Designing a minibinder against a Paramecium 4'-phosphopantetheinyl transferase domain-containing protein

Target sequence: MKAIKGIGVDIVNNQRMLNIIKAQYAERFLVKVLHPYEIEQFKGKPTIQLQQQFLASRWAVKEALVKASSFKELVFPEVEICRKHDKPNIVLHNKNLEYFKKNFGNDYEIQVSISHEDSYSIGFVILQI

Starting binder: RFRNVVREAERAAAAQGAEVTLEIEDVEEVEPGEWVVELDATDADGYPVPVVFIEVRREDGRYAAELHLFPKGSPDLTATFTAPEDDQ

Predicted starting complex, target first:
């Protein structure tokens, strides 16, 4: 029924995120990349390995969304990646939501898939109108 | 304040192949003589860079600084440089 408007994929090395998490500027990075609810989820992870994997996947999905939508001005902390029916889901807020409504209408769908292997995380996004 | 720091940060990024325009969004003194300069950054195509800031420390009448740049689709960049203080 809906046509594919765009596809995006991004791969992130979890070690990159580990280096960021261990830096003095970690909290500053989190605020610039993660939605507040995602920050709470990040801080709730029981191990640093799960934290780096979590952060890597959110970066990857948000980058993939930029590619799928061609919306280069996407505001990362106003993208909330959550779960719906046991699958990853994207909720857009504020400026991102306004842009999508204006440019894609009220009937778009965003499909998300996340995978991990070894030290890498992959985010995959399909935008359907 | 910190205009010299921002100018030197742009030059340091360009020296590593990253052409960016930086504007100060906020400045936080995290300890006496140490600041974090929050930046809005625009790449060569005019699009926002997701994460960018400068860590600054005062040393003997100069600023010692480190730019952290996390661009979309490009490698992370860290650039260390110095800048003069108080040139107004």
């Amino acid at each position: 029924m809906k046509a594919i408007k765009g596809i995006g994929v991004d791969i992130v090395n979890n070690q990159r995120m580990l280096n960021i998490i261990k830096a003095q500027y970690a909290e500053r990075f989190l605020v610039k990349v993660l939605h507040p609810y995602e920050i709470e989820q990040f801080k709730g992870k029981p191990t640093i390995q799960l934290q780096q994997q979590f952060l890597a996947s959110r970066w990857a999905v948000k980058e993939a969304l930029v590619k799928a939508s061609s919306f280069k001005e996407l505001v990362f902390p106003e993208v909330e990646i959550c779960r719906k029916h046991d699958k990853p889901n994207i909720v857009l807020h504020n400026k991102n939501l306004e842009y999508f409504k204006k440019n894609f209408g009220n009937d778009y769908e965003i499909q998300v898939s996340i995978s991990h292997e070894d030290s890498y995380s992959i985010g995959f996004v399909i935008l359907q109108i | 304040r910190f205009r010299n720091v921002v100018r030197e940060a742009e030059r340091a990024a360009a020296a590593q192949g990253a052409e960016v325009t930086l504007e100060i969004e906020d400045v936080e003194e995290v300890e006496p003589g140490e600041w974090v300069v929050e930046l809005d950054a625009t790449d060569a195509d005019g699009y926002p860079v997701p994460v960018v800031f400068i860590e600054v420390r005062r040393e003997d009448g100069r600023y010692a600084a480190e730019l952290h740049l996390f661009p979309k689709g490009s490698p992370d960049l860290t650039a260390t440089f110095t800048a003069p203080e108080d040139d107004q």

Every structure and outcome here is a computer's prediction, not a laboratory measurement.

1. Following P48K, V51S, F70L and D76E, the target was predicted to be bound less well than by the starting design, our running best. Leu70 lost the contacts Phe70 had made with the target's Ile20 and Tyr25, Ser51 left its Lys32, and Glu76 dropped a salt bridge to its Arg16. Poorer cover of a hydrophobic patch was one plausible cause.

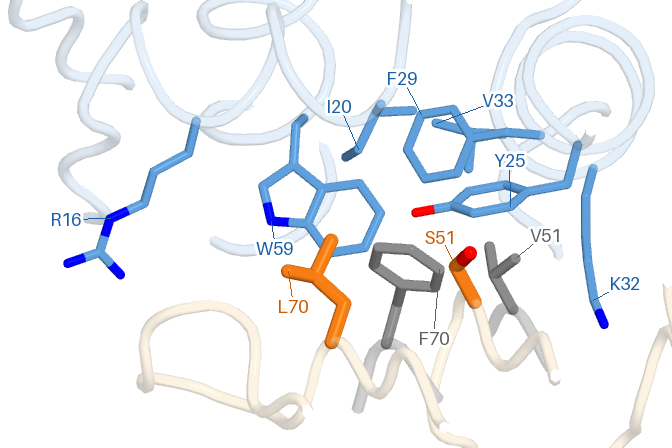
F70L and V51S near the target's Ile20, Tyr25, Phe29 and Trp59, with old side chains gray, new ones orange and target residues blue. The close-ups each come from a single predicted structure, whose polar contacts are dashed; the text follows the consensus of the predictions, so the two can differ.

2. With E28Q, Y47Q and E55I, the running best remained the better predicted binder. Neutral Gln28 gave up a salt bridge to the target's Arg28, though the binder's Asp26 formed one instead. Gln47 still lay against the target's Lys72 and Ile55 settled on its Tyr25, but the binder's Pro50 lost the target's Phe76.

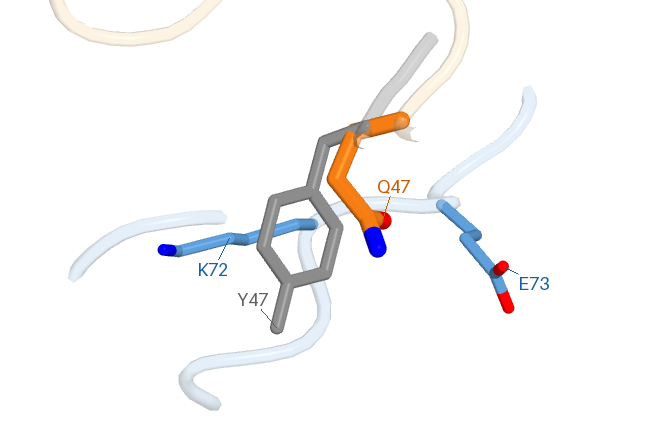
Y47Q beside the target's Lys72 and Glu73.

3. Once E28A, V30I, V36M and L39I were made, the modelled grip was about as tight as that of the running best, which we kept. Ala28 lost the salt bridge to the target's Arg28, while the longer Met36 reached both that arginine and Tyr25. Ile30 and Ile39 made no lasting contact. The bridge was apparently dispensable, or compensated for.

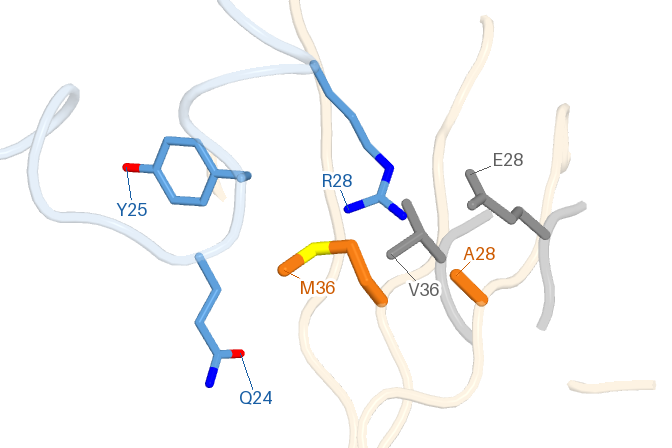
V36M and E28A near the target's Gln24, Tyr25 and Arg28.

4. Following E25D, E28R, Y47L and F70M, the complex was predicted to be less stable. The mutant could not be placed reliably, so its contacts were unknown. The binder's Glu25 and Glu28 had paired with the target's Lys32 and Arg28; shortening the first and reversing the charge of the second may have spoiled that match.

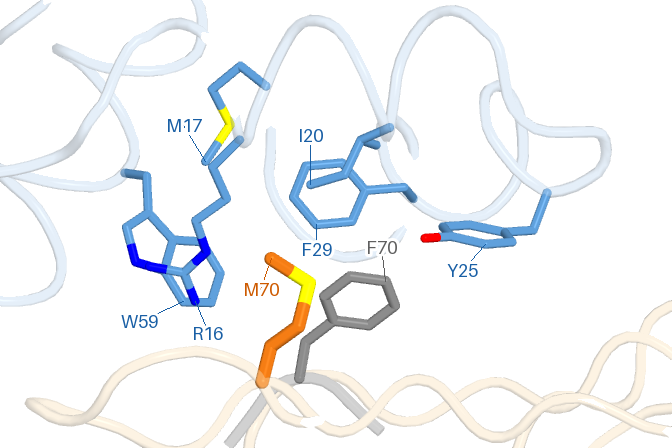
F70M near the target's Ile20, Tyr25 and Phe29.

5. What E25D, P48I, F53K and G73L did to predicted binding was reduce it sharply, again leaving the pose uncertain. The binder's Phe53 had rested on the target's Tyr25 and Arg28. A lysine there would bring positive charge near that arginine, though any of the substitutions could have contributed.

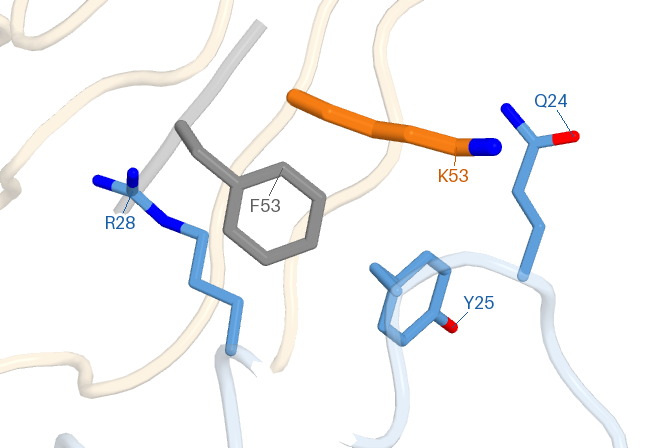
F53K near the target's Tyr25 and Arg28.

6. All told, the E25F, E38R and K72Q mutant was expected to bind far more weakly, and no trustworthy pose emerged. It removed the glutamates that had paired with the target's Lys32 and Arg28, making one of them positive, which probably suited this basic surface badly.

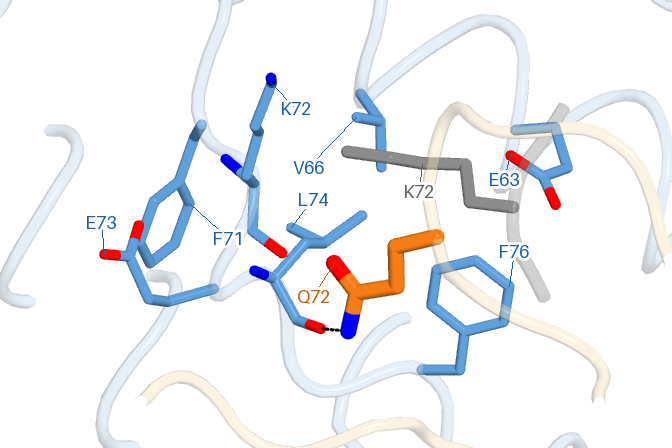
K72Q near the target's Glu63 and Val66.

7. Following P71W, the target was predicted to be bound far better, and this mutant became the running best. Yet Trp71, like the proline, only grazed the target's Trp59 and Glu63. Elsewhere the binder's Asp26 paired with the target's Arg28, Glu38 leaned on its Lys32, and Val36 moved from its Arg28 to Gln24. The tryptophan's own contacts did not explain the gain, which may have been indirect.

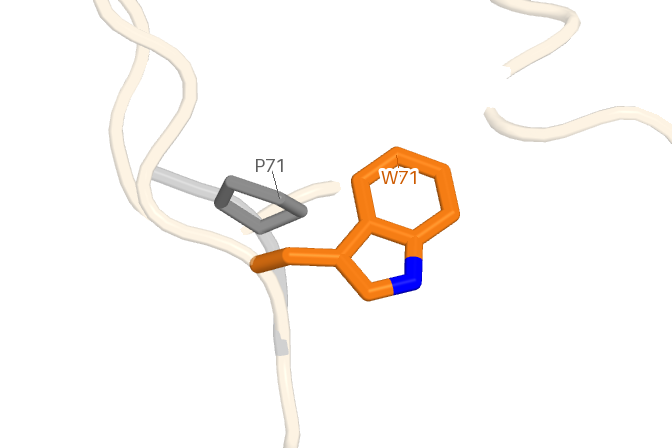
P71W, with no target residue near enough to be drawn.

8. With V51F, the running best was by far the better predicted binder, and the mutant's pose was unreliable. Val51 had fitted against the target's Phe29, Lys32 and Trp59. With the binder's Phe53 close by on the same strand, there was perhaps no room for another ring.

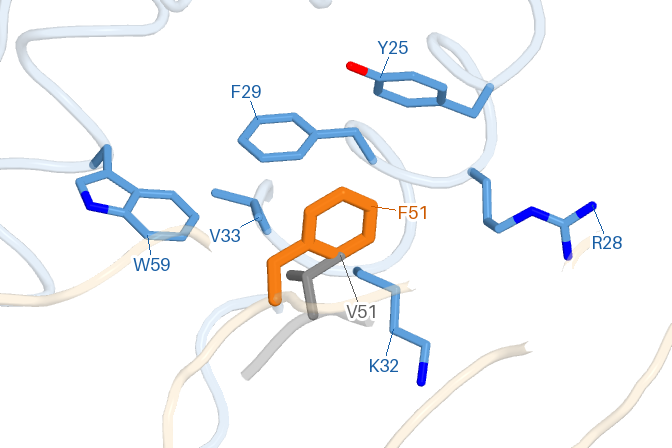
V51F among the target's Phe29, Lys32 and Trp59.

9. Once E28V, V51T, F53L and E55D were made, the predicted grip was much looser, with no dependable placement. Val51 and Phe53 had together covered the target's Tyr25, Arg28, Phe29, Lys32 and Trp59. Making one polar and the other smaller, while removing the acid facing the target's Arg28, may have cost too much at once.

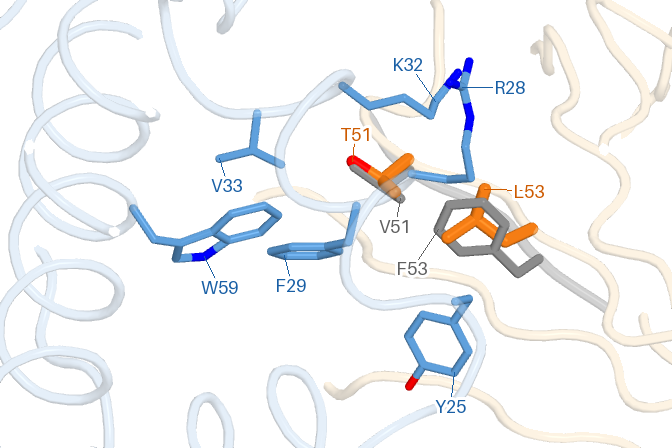
V51T and F53L near the target's Tyr25, Arg28, Phe29 and Lys32.

10. Following F53V, F70W and K72D, the modelled complex was far less stable. Trp70 kept the partners of Phe70, and Asp72 only brushed the target, though it put an acid near the target's Glu63. Val53 held the target's Tyr25 but lost Arg28, Phe29 and Lys32, and the binder's Asp76 stopped resting on the target's Arg16. The blame could not be apportioned.

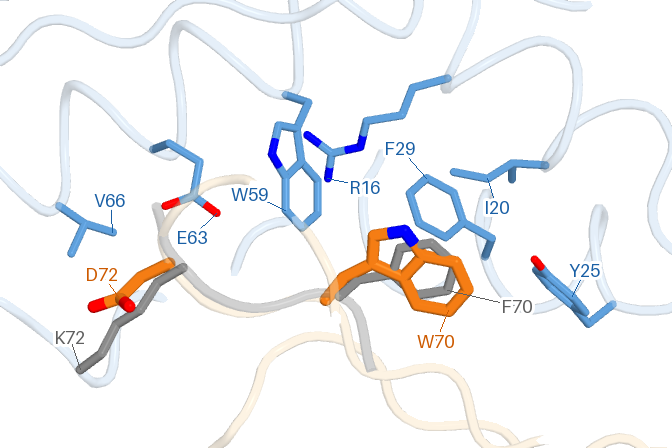
F70W and K72D near the target's Ile20, Tyr25, Phe29, Trp59 and Glu63.

11. The effect of Y47Q, H68F and G73H was to reduce predicted binding. Gln47 all but left the target's Lys72, while Phe68 stayed on its Tyr25. His73 reached the target's Lys67 but lost the backbone hydrogen bond from Gly73 to the target's Glu63, suggesting that glycine's compactness suited this loop.

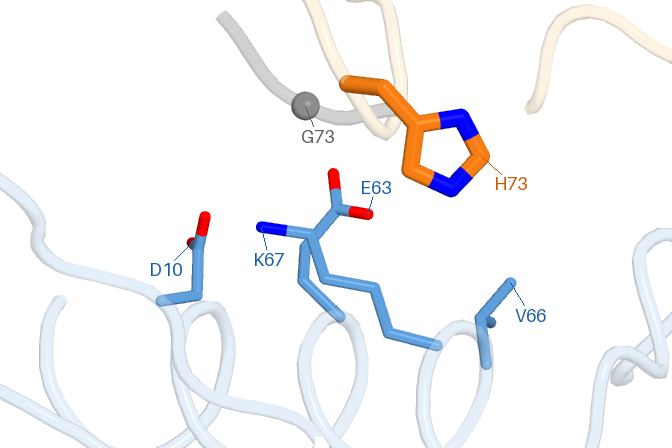
G73H near the target's Glu63, Val66 and Lys67.

12. All told, the P48K mutant was predicted to bind much as the running best did, and was not kept. Lys48 still lay on the target's Glu73 and added a backbone hydrogen bond with its Lys72. The binder's Asp26, however, lost its salt bridge to the target's Arg28, so gains and losses may have cancelled.

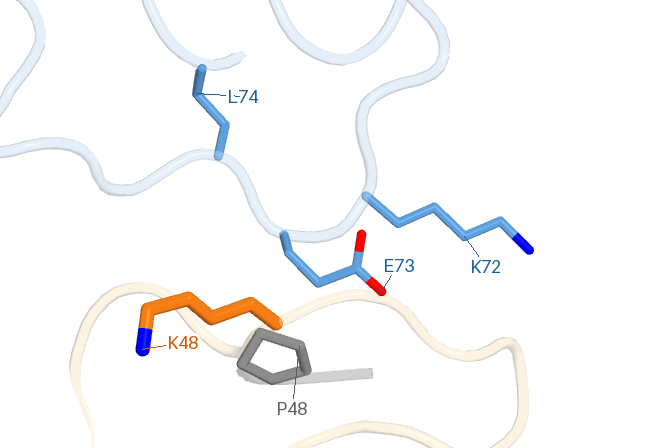
P48K beside the target's Lys72, Glu73 and Leu74.

13. Following R11E, F53I and S74G, the target was predicted to be bound better, giving a new running best. Positions 11 and 74 made no persistent contact. Ile53 kept only the target's Tyr25, as valine had, so position 53 evidently did not need a ring. The binder's Pro50 gained the target's Trp59, and its Lys72 gained the target's Phe76, which may have helped.

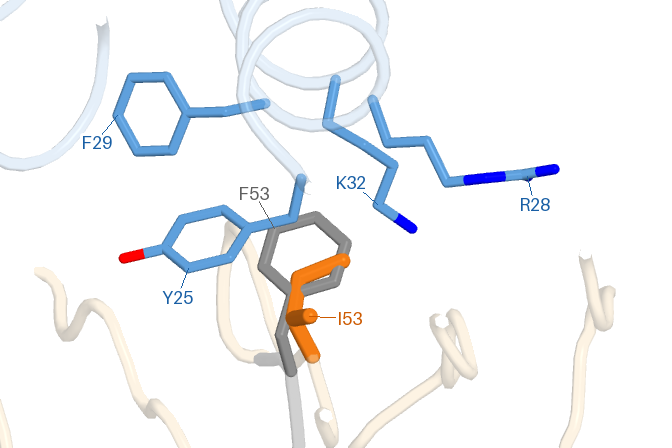
F53I near the target's Tyr25, Arg28, Phe29 and Lys32.

14. With V51F, I53A, W71P and P84E, the running best was outperformed in the prediction, and this mutant replaced it. Val51 had been touching just the target's Phe29; Phe51 spread across Tyr25, Arg28, Phe29 and Lys32, while Ala53 kept Tyr25. The substitution that had fared badly beside Phe53 was now accommodated, plausibly because alanine left room. The restored Pro71 made only glancing contact, and Glu84 nothing steady.

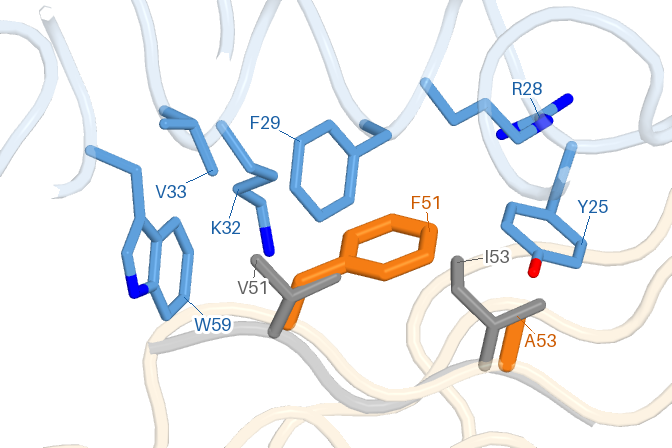
V51F and I53A near the target's Tyr25, Arg28, Phe29 and Lys32.

15. Once E38Y, P50W and F70T were made, the computed grip was far looser. Trp50 added contacts with the target's Phe29, Val33 and Glu63. But Tyr38 gave up salt bridges to its Arg28 and Lys32, and the small, polar Thr70 traded its Ile20, Tyr25 and Phe29 for Trp59. These losses probably outweighed the gains.

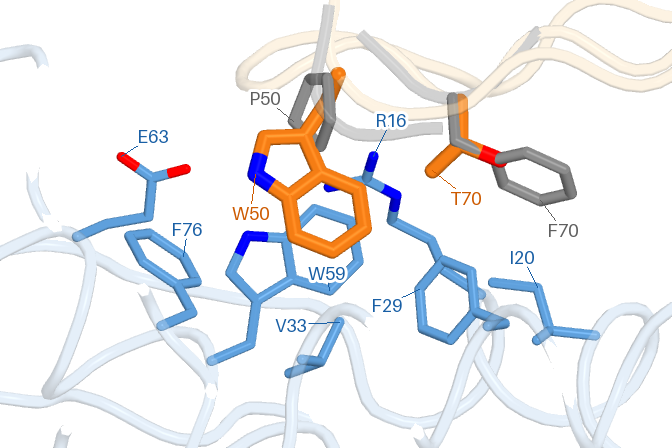
P50W and F70T near the target's Ile20, Phe29, Val33 and Trp59, with the old binder laid onto the new pose.

16. Following E25Q, E28P, E38K and P50L, the predicted complex was much less stable. Leu50 kept the target's Trp59 and Phe76 and added Val33. However, the salt bridges from the replaced glutamates to the target's Arg28 and Lys32 vanished, as did those from the binder's Asp26 and Asp40. Lost charge pairing was the likeliest cause, and proline may also have distorted its strand.

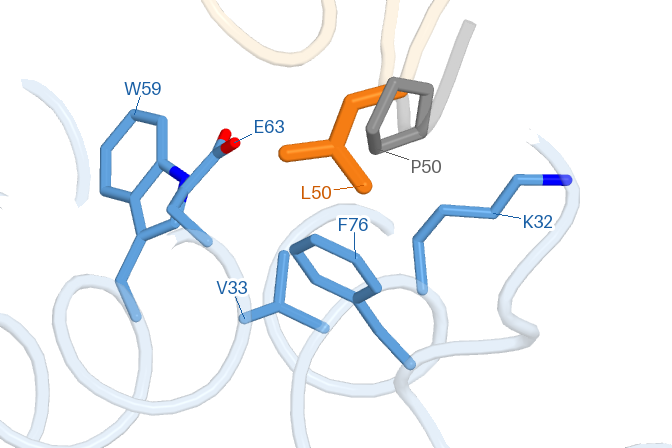
P50L near the target's Val33, Trp59 and Phe76.

17. What F51H, P71I and D76Q did to predicted binding was lower it greatly, leaving no credible pose. Histidine was a more polar ring for the site Phe51 had filled against the target's Tyr25 and Phe29, and glutamine could not replace the salt bridge from Asp76 to the target's Arg16. Either might have mattered.

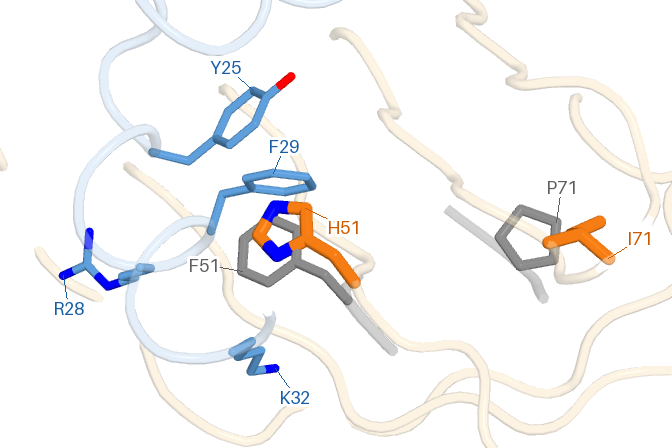
F51H and P71I, with the target's Tyr25, Arg28, Phe29 and Lys32.

18. All told, the Y47R, A53V and K72R mutant was predicted to bind far more weakly. Arg47 lost the target's Glu73. Arg72 kept its hydrogen bonds to the backbone of the target's Lys72 and Leu74 but exchanged Phe76 for Val66. Val53 still touched the target's Tyr25, though it might have crowded the binder's Phe51. These modest shifts did not readily explain so large a fall.

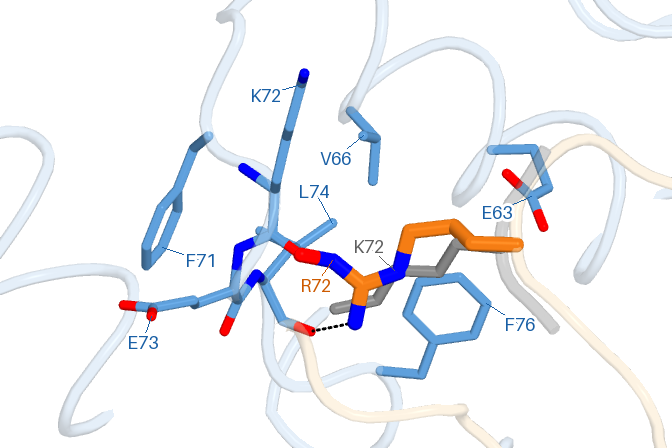
K72R near the target's Val66, Lys72, Leu74 and Phe76.

The overall best was mutant 14, predicted to bind far better than the start, with a confidently modelled interface. It carried R11E, V51F, F53A, S74G and P84E.

Its sequence: RFRNVVREAEEAAAAQGAEVTLEIEDVEEVEPGEWVVELDATDADGYPVPFVAIEVRREDGRYAAELHLFPKGGPDLTATFTAEEDDQ

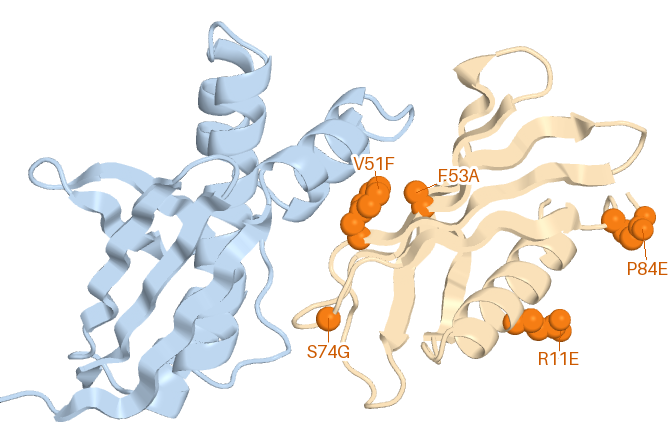
The whole final complex, target pale blue and binder pale orange, with side chains that differ from the start as orange spheres.

So what did this target want? Most substitutions came in groups, so the lessons are inferences. The predictions favored hydrophobic cover of the target's Ile20, Tyr25 and Phe29, supplied by phenylalanines at binder positions 51 and 70, with a small residue at 53. They also favored acids around that core: the binder's Glu25, Asp26, Glu28, Glu38 and Asp40 facing the target's Arg28 and Lys32, and Asp76 facing its Arg16.

In the binder's loops, the best model placed Tyr47 on the target's Lys72 and Glu73, Pro50 on its Trp59 and Phe76, Lys72 against its backbone, and Gly73 by its Glu63. Position 48 tolerated lysine, and 71 could be proline or tryptophan. The predictions argued against phenylalanine at both 51 and 53, polar residues at 51 or 70, and stripping away several acids or turning them positive.